# A nanobody against a Helicobacter DUF493 domain-containing protein

The target is a DUF493 domain-containing protein from an unclassified Helicobacter.

Target sequence: MNDEKKIEYPCVWEYKIFTSDKDYVLKEIANLSSEIKILSSDRQSKNGKYTVIDTSLHVENEEERNSMFTKLRSLKEVHLVI

Starting nanobody, numbered sequentially along the chain: QVQLQESGGGLVQAGGSLRLSCAVSGSFLSYSQVDWYRQAPGKQRELVASLNSDGGTAYADSVKGRFTITRDNAKNTVYLQMNSLKPEDTAVYYCHAVIIIDLEELDPDDYWGQGTQVTVSS

Structure prediction before any mutation:
């Protein structure tokens, strides 16, 4: 069941980014935004197929949250953003 | 175990609307992502719309404002509402799901539907 929970803004939102090319994606994140923070870039999925990059961003509203989701999801070499 | 079945494609005149459906059989999890991709002849498959379990959406620039991705949890179905259709939207549309069963393992599994043809005539 996917519940639609109310999110209080402003807040710090976290994105998990799954990639098989960490160095490329980290470079692209830096080009996209000076405000997003990299919390971790050395976590791996258990099967080793993906690096999971943990990030955070201060967002003022849902539009900002969705705008960054859109940018991250659209990067080459990004398989999943959750 | 998870299967995706697209429906709702067809022939429509420019300016018209269609709603595509992607029925998801099997389990659905809060950590899933459902996407619509499309592929026109001779072109690479491209992302059209994405919906994650937190309600985040993403749209290709070419469809923003015209297409809307939604889900109906009671029916285990994700929709793509396509309005103001253009001949350039002609393509096979594919449903794609990414499911993570165990968040501590972080091992995504990918599922693809067979595709449904959308043809927009001028």
């Amino acid at each position: 069941m996917n519940d639609e929970k109310k999110i209080e803004y402003p807040c710090v939102w976290e994105y998990k980014i799954f990639t098989s090319d960490k160095d490329y994606v980290l470079k692209e994140i830096a080009n996209l935004s000076s405000e997003i923070k990299i919390l971790s870039s050395d976590r791996q999925s258990k099967n080793g197929k993906y690096t999971v990059i943990d990030t955070s961003l201060h967002v003022e509203n849902e539009e900002e949250r969705n705008s960054m989701f859109t940018k991250l999801r659209s990067l080459k070499e990004v398989h999943l953003v959750i | 175990q998870v299967q995706l079945q697209e429906s709702g494609g067809g022939l429509v005149q420019a300016g018209g609307s269609l709603r595509l459906s992607c029925a998801v059989s099997g389990s659905f999890l809060s950590y899933s992502q459902v996407d619509w991709y499309r592929q026109a002849p001779g072109k690479q498959r491209e992302l059209v719309a994405s919906l994650n379990s937190d309600g985040g959406t993403a749209y290709a620039d070419s469809v923003k404002g015209r297409f809307t991705i939604t889900r109906d949890n009671a029916k285990n179905t994700v929709y793509l509402q396509m309005n103001s259709l253009k001949p350039e939207d002609t393509a096979v549309y594919y449903c794609h799901a990414v499911i993570i069963i165990d968040l501590e393992e972080l091992d995504p599994d990918d599922y693809w539907g067979q595709g449904t043809q959308v043809t927009v005539s001028s």

All structures and binding outcomes here are computed predictions, and none has been measured in an assay.

## CDR2 and CDR3 at the helix and strands

The variant with tyrosine in place of the binder's Ser50 should bind far less tightly than the starting design. This CDR2 serine lies against the target's Arg73, whereas the variant cannot be placed reliably on the target. The site may lack room for a ring.

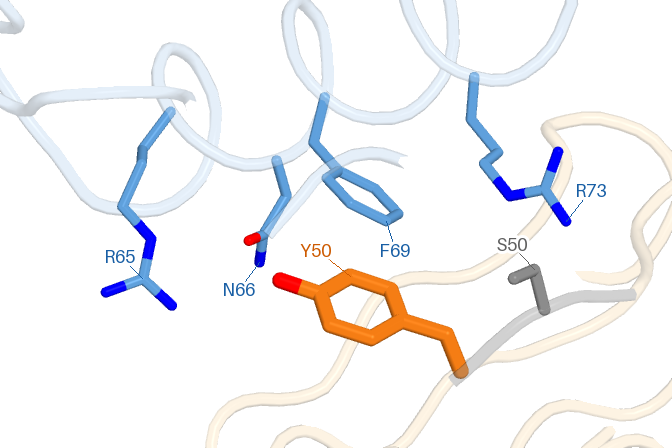
Tyrosine in place of Ser50 near target Arg65, Asn66, Phe69 and Arg73, with the old side chain gray, the new one orange and target residues blue. Dashes in these pictures mark polar contacts in a single prediction; the text counts only contacts that most of the models share.

With tyrosine in place of Asn52 in CDR2, the binder is expected to bind less tightly. The asparagine rests on target Phe69. Although two aromatic rings could pair, the variant's binding position is uncertain, which suggests a poor fit.

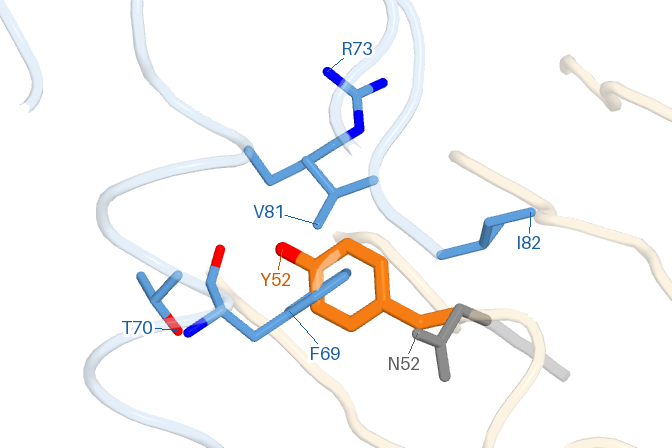
Tyrosine in place of Asn52, overlaid on the earlier pose near target Phe69, Thr70, Arg73, Val81 and Ile82.

The predicted consequence of phenylalanine in place of Ile100 in CDR3 is weakened binding. Isoleucine fits against target Phe18 and Leu80, and the variant has no dependable pose. Both side chains are hydrophobic, so size or shape probably matters.

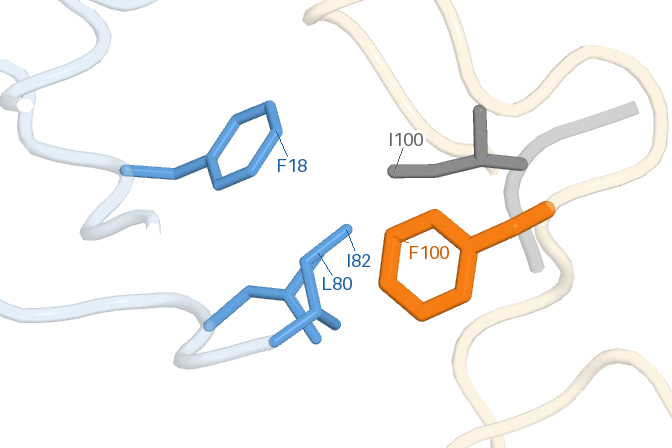
Phenylalanine in place of Ile100, overlaid on the earlier pose near target Phe18, Leu80 and Ile82.

The modelled effect on affinity of aspartate in place of Gly56 is beneficial. This CDR2 glycine only grazes target Asn66 and Phe69. Aspartate lies against Phe69 and forms a salt bridge with target Arg65, a likely source of the gain. The backbone of binder Thr57 also acquires a hydrogen bond to Asn66. Asp56 is carried forward.

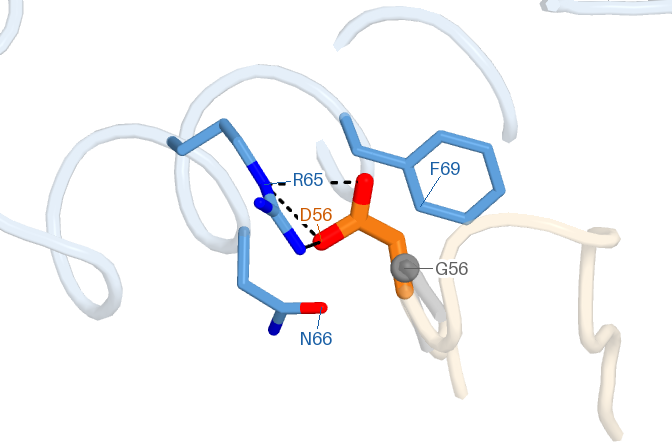
Aspartate in place of Gly56 near target Arg65, Asn66 and Phe69.

## CDR3 beside the Lys46 loop

The variant with valine in place of Pro108 should bind about as well as the best design so far. Both residues contact target Phe18 and Tyr50, and valine adds a backbone hydrogen bond to target Asn47. Elsewhere, gains at target Ile82 and Arg43 may offset losses at Arg73, Arg65 and Phe18. Proline stays.

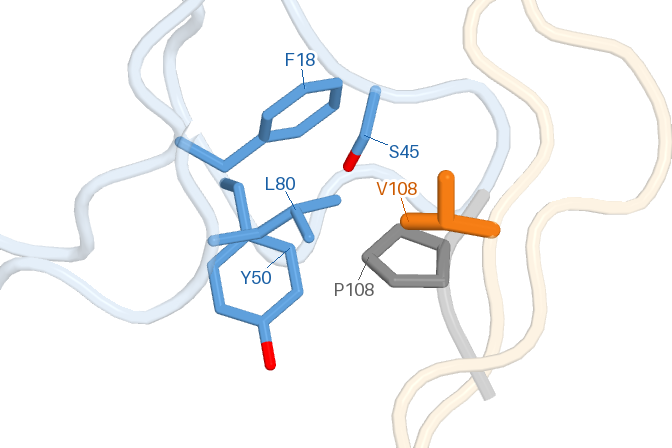
Valine in place of Pro108 near target Phe18, Ser45, Tyr50 and Leu80.

With threonine in place of Asp107, the binder is expected to bind less tightly. Aspartate hydrogen-bonds to the backbone of target Lys46 and Asn47, while threonine merely brushes Lys46. The hydrogen bond from binder Asp110 to target His79 also disappears. A carboxylate seems better suited to holding this loop.

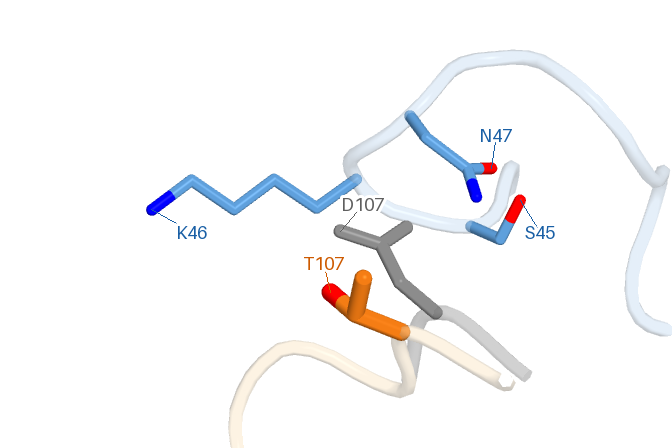
Threonine in place of Asp107 near target Ser45, Lys46 and Asn47.

## Contacts across the three CDRs

The predicted consequence of isoleucine in place of Thr57 in CDR2 is strengthened binding. The residue keeps its backbone hydrogen bond to target Asn66 and loses the one to target Thr70. Binder Tyr31 and Asn52 now reach target Ile82, and binder Gly55 bonds through its backbone to Arg65, though binder Gln33 and Ser50 give up some contacts. The benefit may be indirect, arising from how the loops settle. Ile57 joins Asp56 in the best design so far.

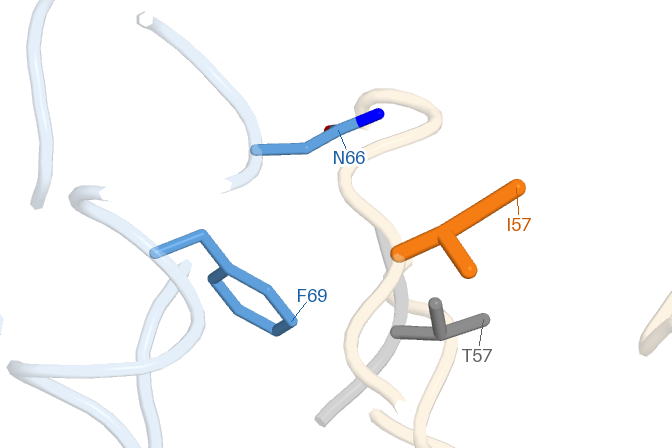
Isoleucine in place of Thr57 near target Asn66 and Phe69.

The modelled effect on affinity of tyrosine in place of Gln33 in CDR1 is strongly detrimental. Glutamine lies against target Arg73 and Leu80 and hydrogen-bonds to the backbone of target Val81. Tyrosine leaves the complex without a well-defined arrangement, perhaps because its rigid ring cannot follow the path of the flexible amide.

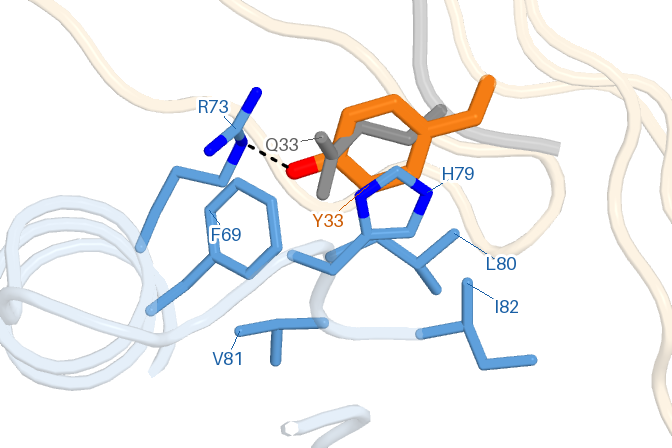
Tyrosine in place of Gln33 near target Phe69, Arg73 and His79 to Ile82.

The variant with asparagine in place of Leu106 in CDR3 should bind less tightly than the best design so far. Leucine covers target Phe18, but the polar asparagine only skims target Lys46. Neighbouring binder Glu105 loses its salt bridge and other contacts with Lys46, and new contacts at target Ser45 and His79 apparently do not compensate. Leucine may anchor this stretch.

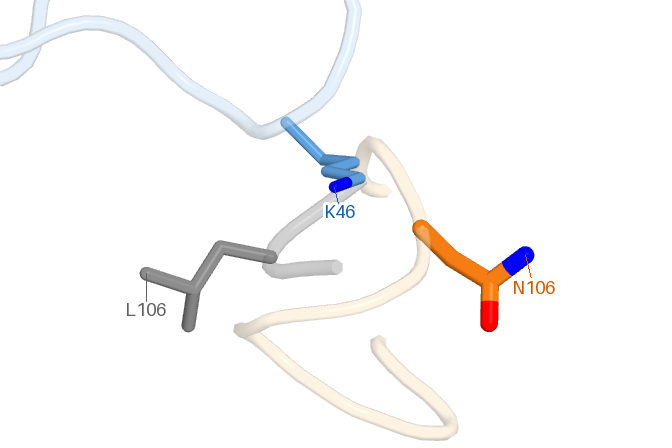
Asparagine in place of Leu106 near target Lys46, with the old binder overlaid on the new pose.

With leucine in place of Asp35 in CDR1, the binder is expected to bind far less tightly. Aspartate forms a salt bridge with target Arg73, and without it no convincing complex emerges. Leucine probably leaves the arginine's charge unpaired within the interface.

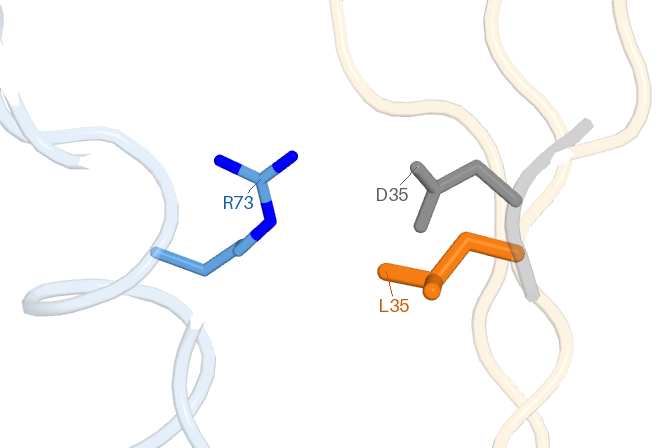
Leucine in place of Asp35 near target Arg73.

The predicted consequence of phenylalanine in place of Asp56 is weakened binding. In the best design so far, aspartate pairs with target Arg65, hydrogen-bonds to Trp13 and touches Phe69. The ring spreads over target Glu62, Arg65, Asn66 and Phe69 but makes neither polar bond. Binder Asp54 takes up a salt bridge to Arg65, yet links to target Val81 and Ile82 are lost. Charge at position 56 appears more useful than bulk.

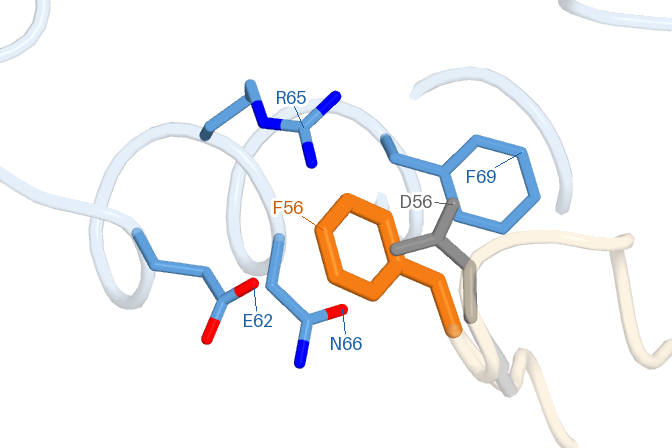
Phenylalanine in place of Asp56 near target Glu62, Arg65, Asn66 and Phe69, with the old binder overlaid on the new pose.

The modelled effect on affinity of aspartate in place of Ile100 is strongly detrimental. The contacts with target Phe18 and Leu80 vanish, and aspartate finds no lasting partner. The binder shifts, and its Tyr31 and Gln33 lose contacts too. Together with the phenylalanine step, this suggests that the patch prefers a medium-sized aliphatic side chain.

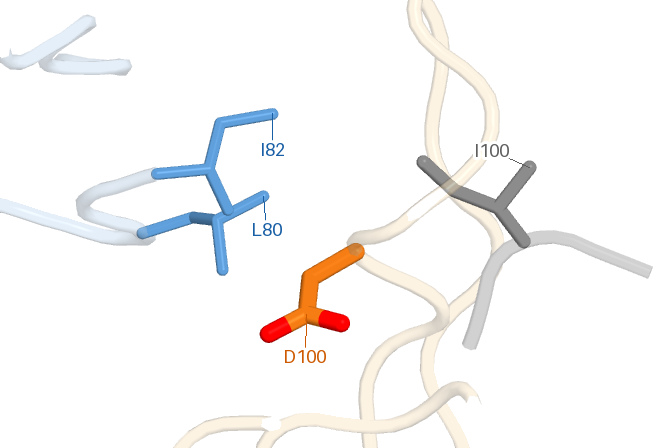
Aspartate in place of Ile100 near target Leu80 and Ile82, with the old binder overlaid on the new pose.

## CDR2 around Arg65, Trp13 and Arg73

The variant with arginine in place of Gly55 should bind far less tightly than the best design so far. It retains the backbone hydrogen bond to target Arg65 and adds a salt bridge to target Glu4, so the contacts do not explain the loss. The loop may need a backbone shape that favors glycine.

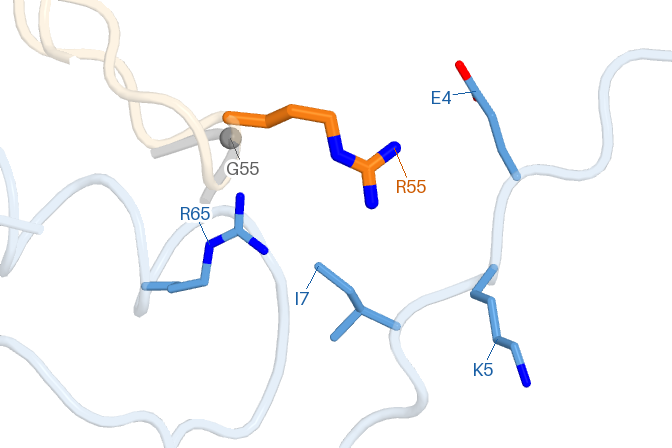
Arginine in place of Gly55 near target Glu4, Lys5, Ile7 and Arg65.

With asparagine in place of Asp54, the binder is expected to bind more tightly. Both residues make only glancing contact with target Trp13, Arg65 and Ile82, so no new interaction accounts for the gain. Removing a negative charge near nonpolar surface and binder Asp56 may help. Asn54 is carried forward with Asp56 and Ile57.

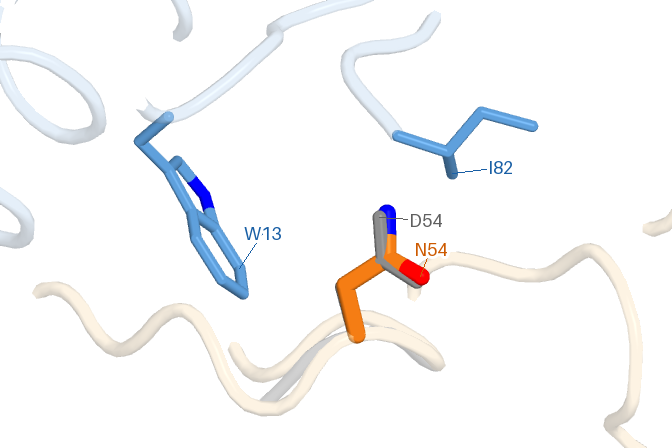
Asparagine in place of Asp54 near target Trp13 and Ile82.

The predicted consequence of lysine in place of Asn54 is roughly preserved binding. The longer side chain lies along target Trp13 and Ile82 and hydrogen-bonds to the backbone of target Glu14, while binder Tyr31 reaches target Lys16. These additions bring no clear advantage, consistent with the loss of aspartate's charge being what counts. Asparagine stays.

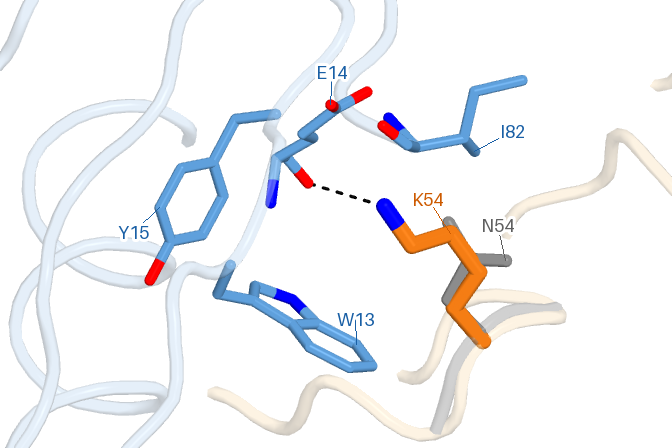
Lysine in place of Asn54 near target Trp13, Glu14, Tyr15 and Ile82.

The modelled effect on affinity of leucine in place of Gly55 is detrimental. The backbone bond to target Arg65 again survives, leaving no lost contact to blame. Since charged and nonpolar replacements both fare worse, glycine's small size or backbone freedom is probably what suits this position.

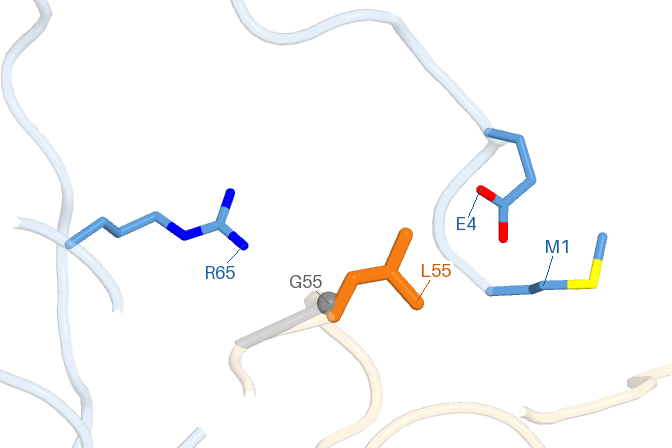
Leucine in place of Gly55 near target Met1, Glu4 and Arg65.

The variant with tryptophan in place of Ser50 should bind far less tightly than the best design so far. Serine by now hydrogen-bonds to target Arg73. Tryptophan instead presses against Phe69 and Arg73, while binder Tyr37 and Leu47 lose Arg73 and binder Gln33 loses its bond to target Val81. As with tyrosine, a large ring seems to crowd the site.

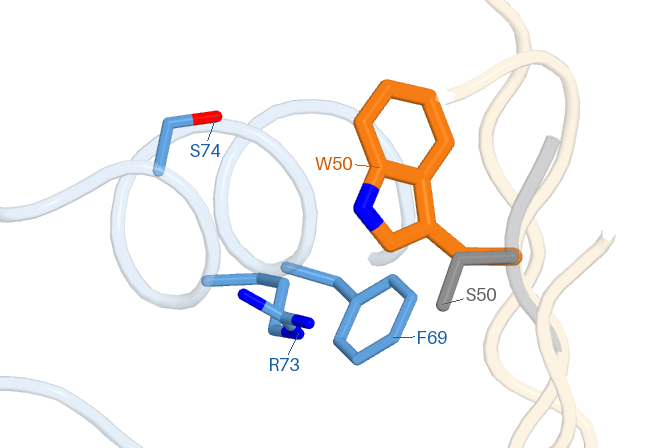
Tryptophan in place of Ser50 near target Phe69, Arg73 and Ser74.

## The resulting interface

The best design overall carries Asn54, Asp56 and Ile57, all in CDR2. It is predicted to bind far better than the starting nanobody, with a confidently modelled interface.

Final sequence: QVQLQESGGGLVQAGGSLRLSCAVSGSFLSYSQVDWYRQAPGKQRELVASLNSNGDIAYADSVKGRFTITRDNAKNTVYLQMNSLKPEDTAVYYCHAVIIIDLEELDPDDYWGQGTQVTVSS

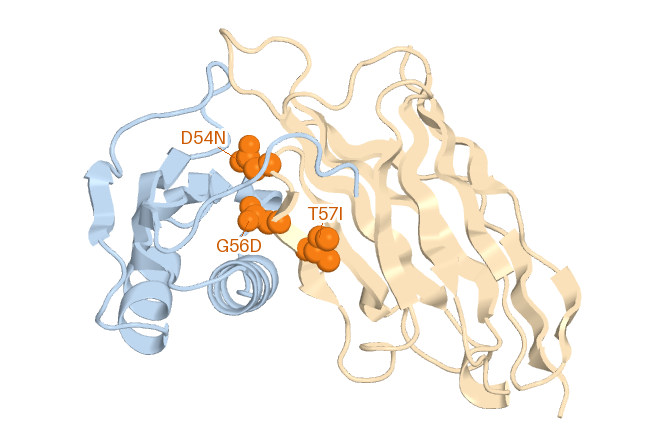
The final complex, with the target pale blue, the binder pale orange and the side chains that differ from the start as orange spheres.

The predictions favor a compact, largely polar pocket for the target's Arg73. The binder supplies an acid at 35, a small serine at 50 and a flexible amide at 33, supported by framework Tyr37 and Leu47. Aromatic rings at 33, 50 or nearby 52, and removal of the charge at 35, are best avoided.

Around the target's Arg65, they favor aspartate at binder position 56, glycine at 55 and isoleucine over threonine at 57. Position 54 does better with asparagine or lysine than with aspartate.

The target's Phe18 and Leu80 favor aliphatic partners: isoleucine at binder position 100, leucine at 106, and proline or valine at 108. Its Lys46 loop is held by the acidic binder residues Glu105 and Asp107. Extra bulk or additional contacts alone are not enough to improve predicted binding, especially where they displace these interactions.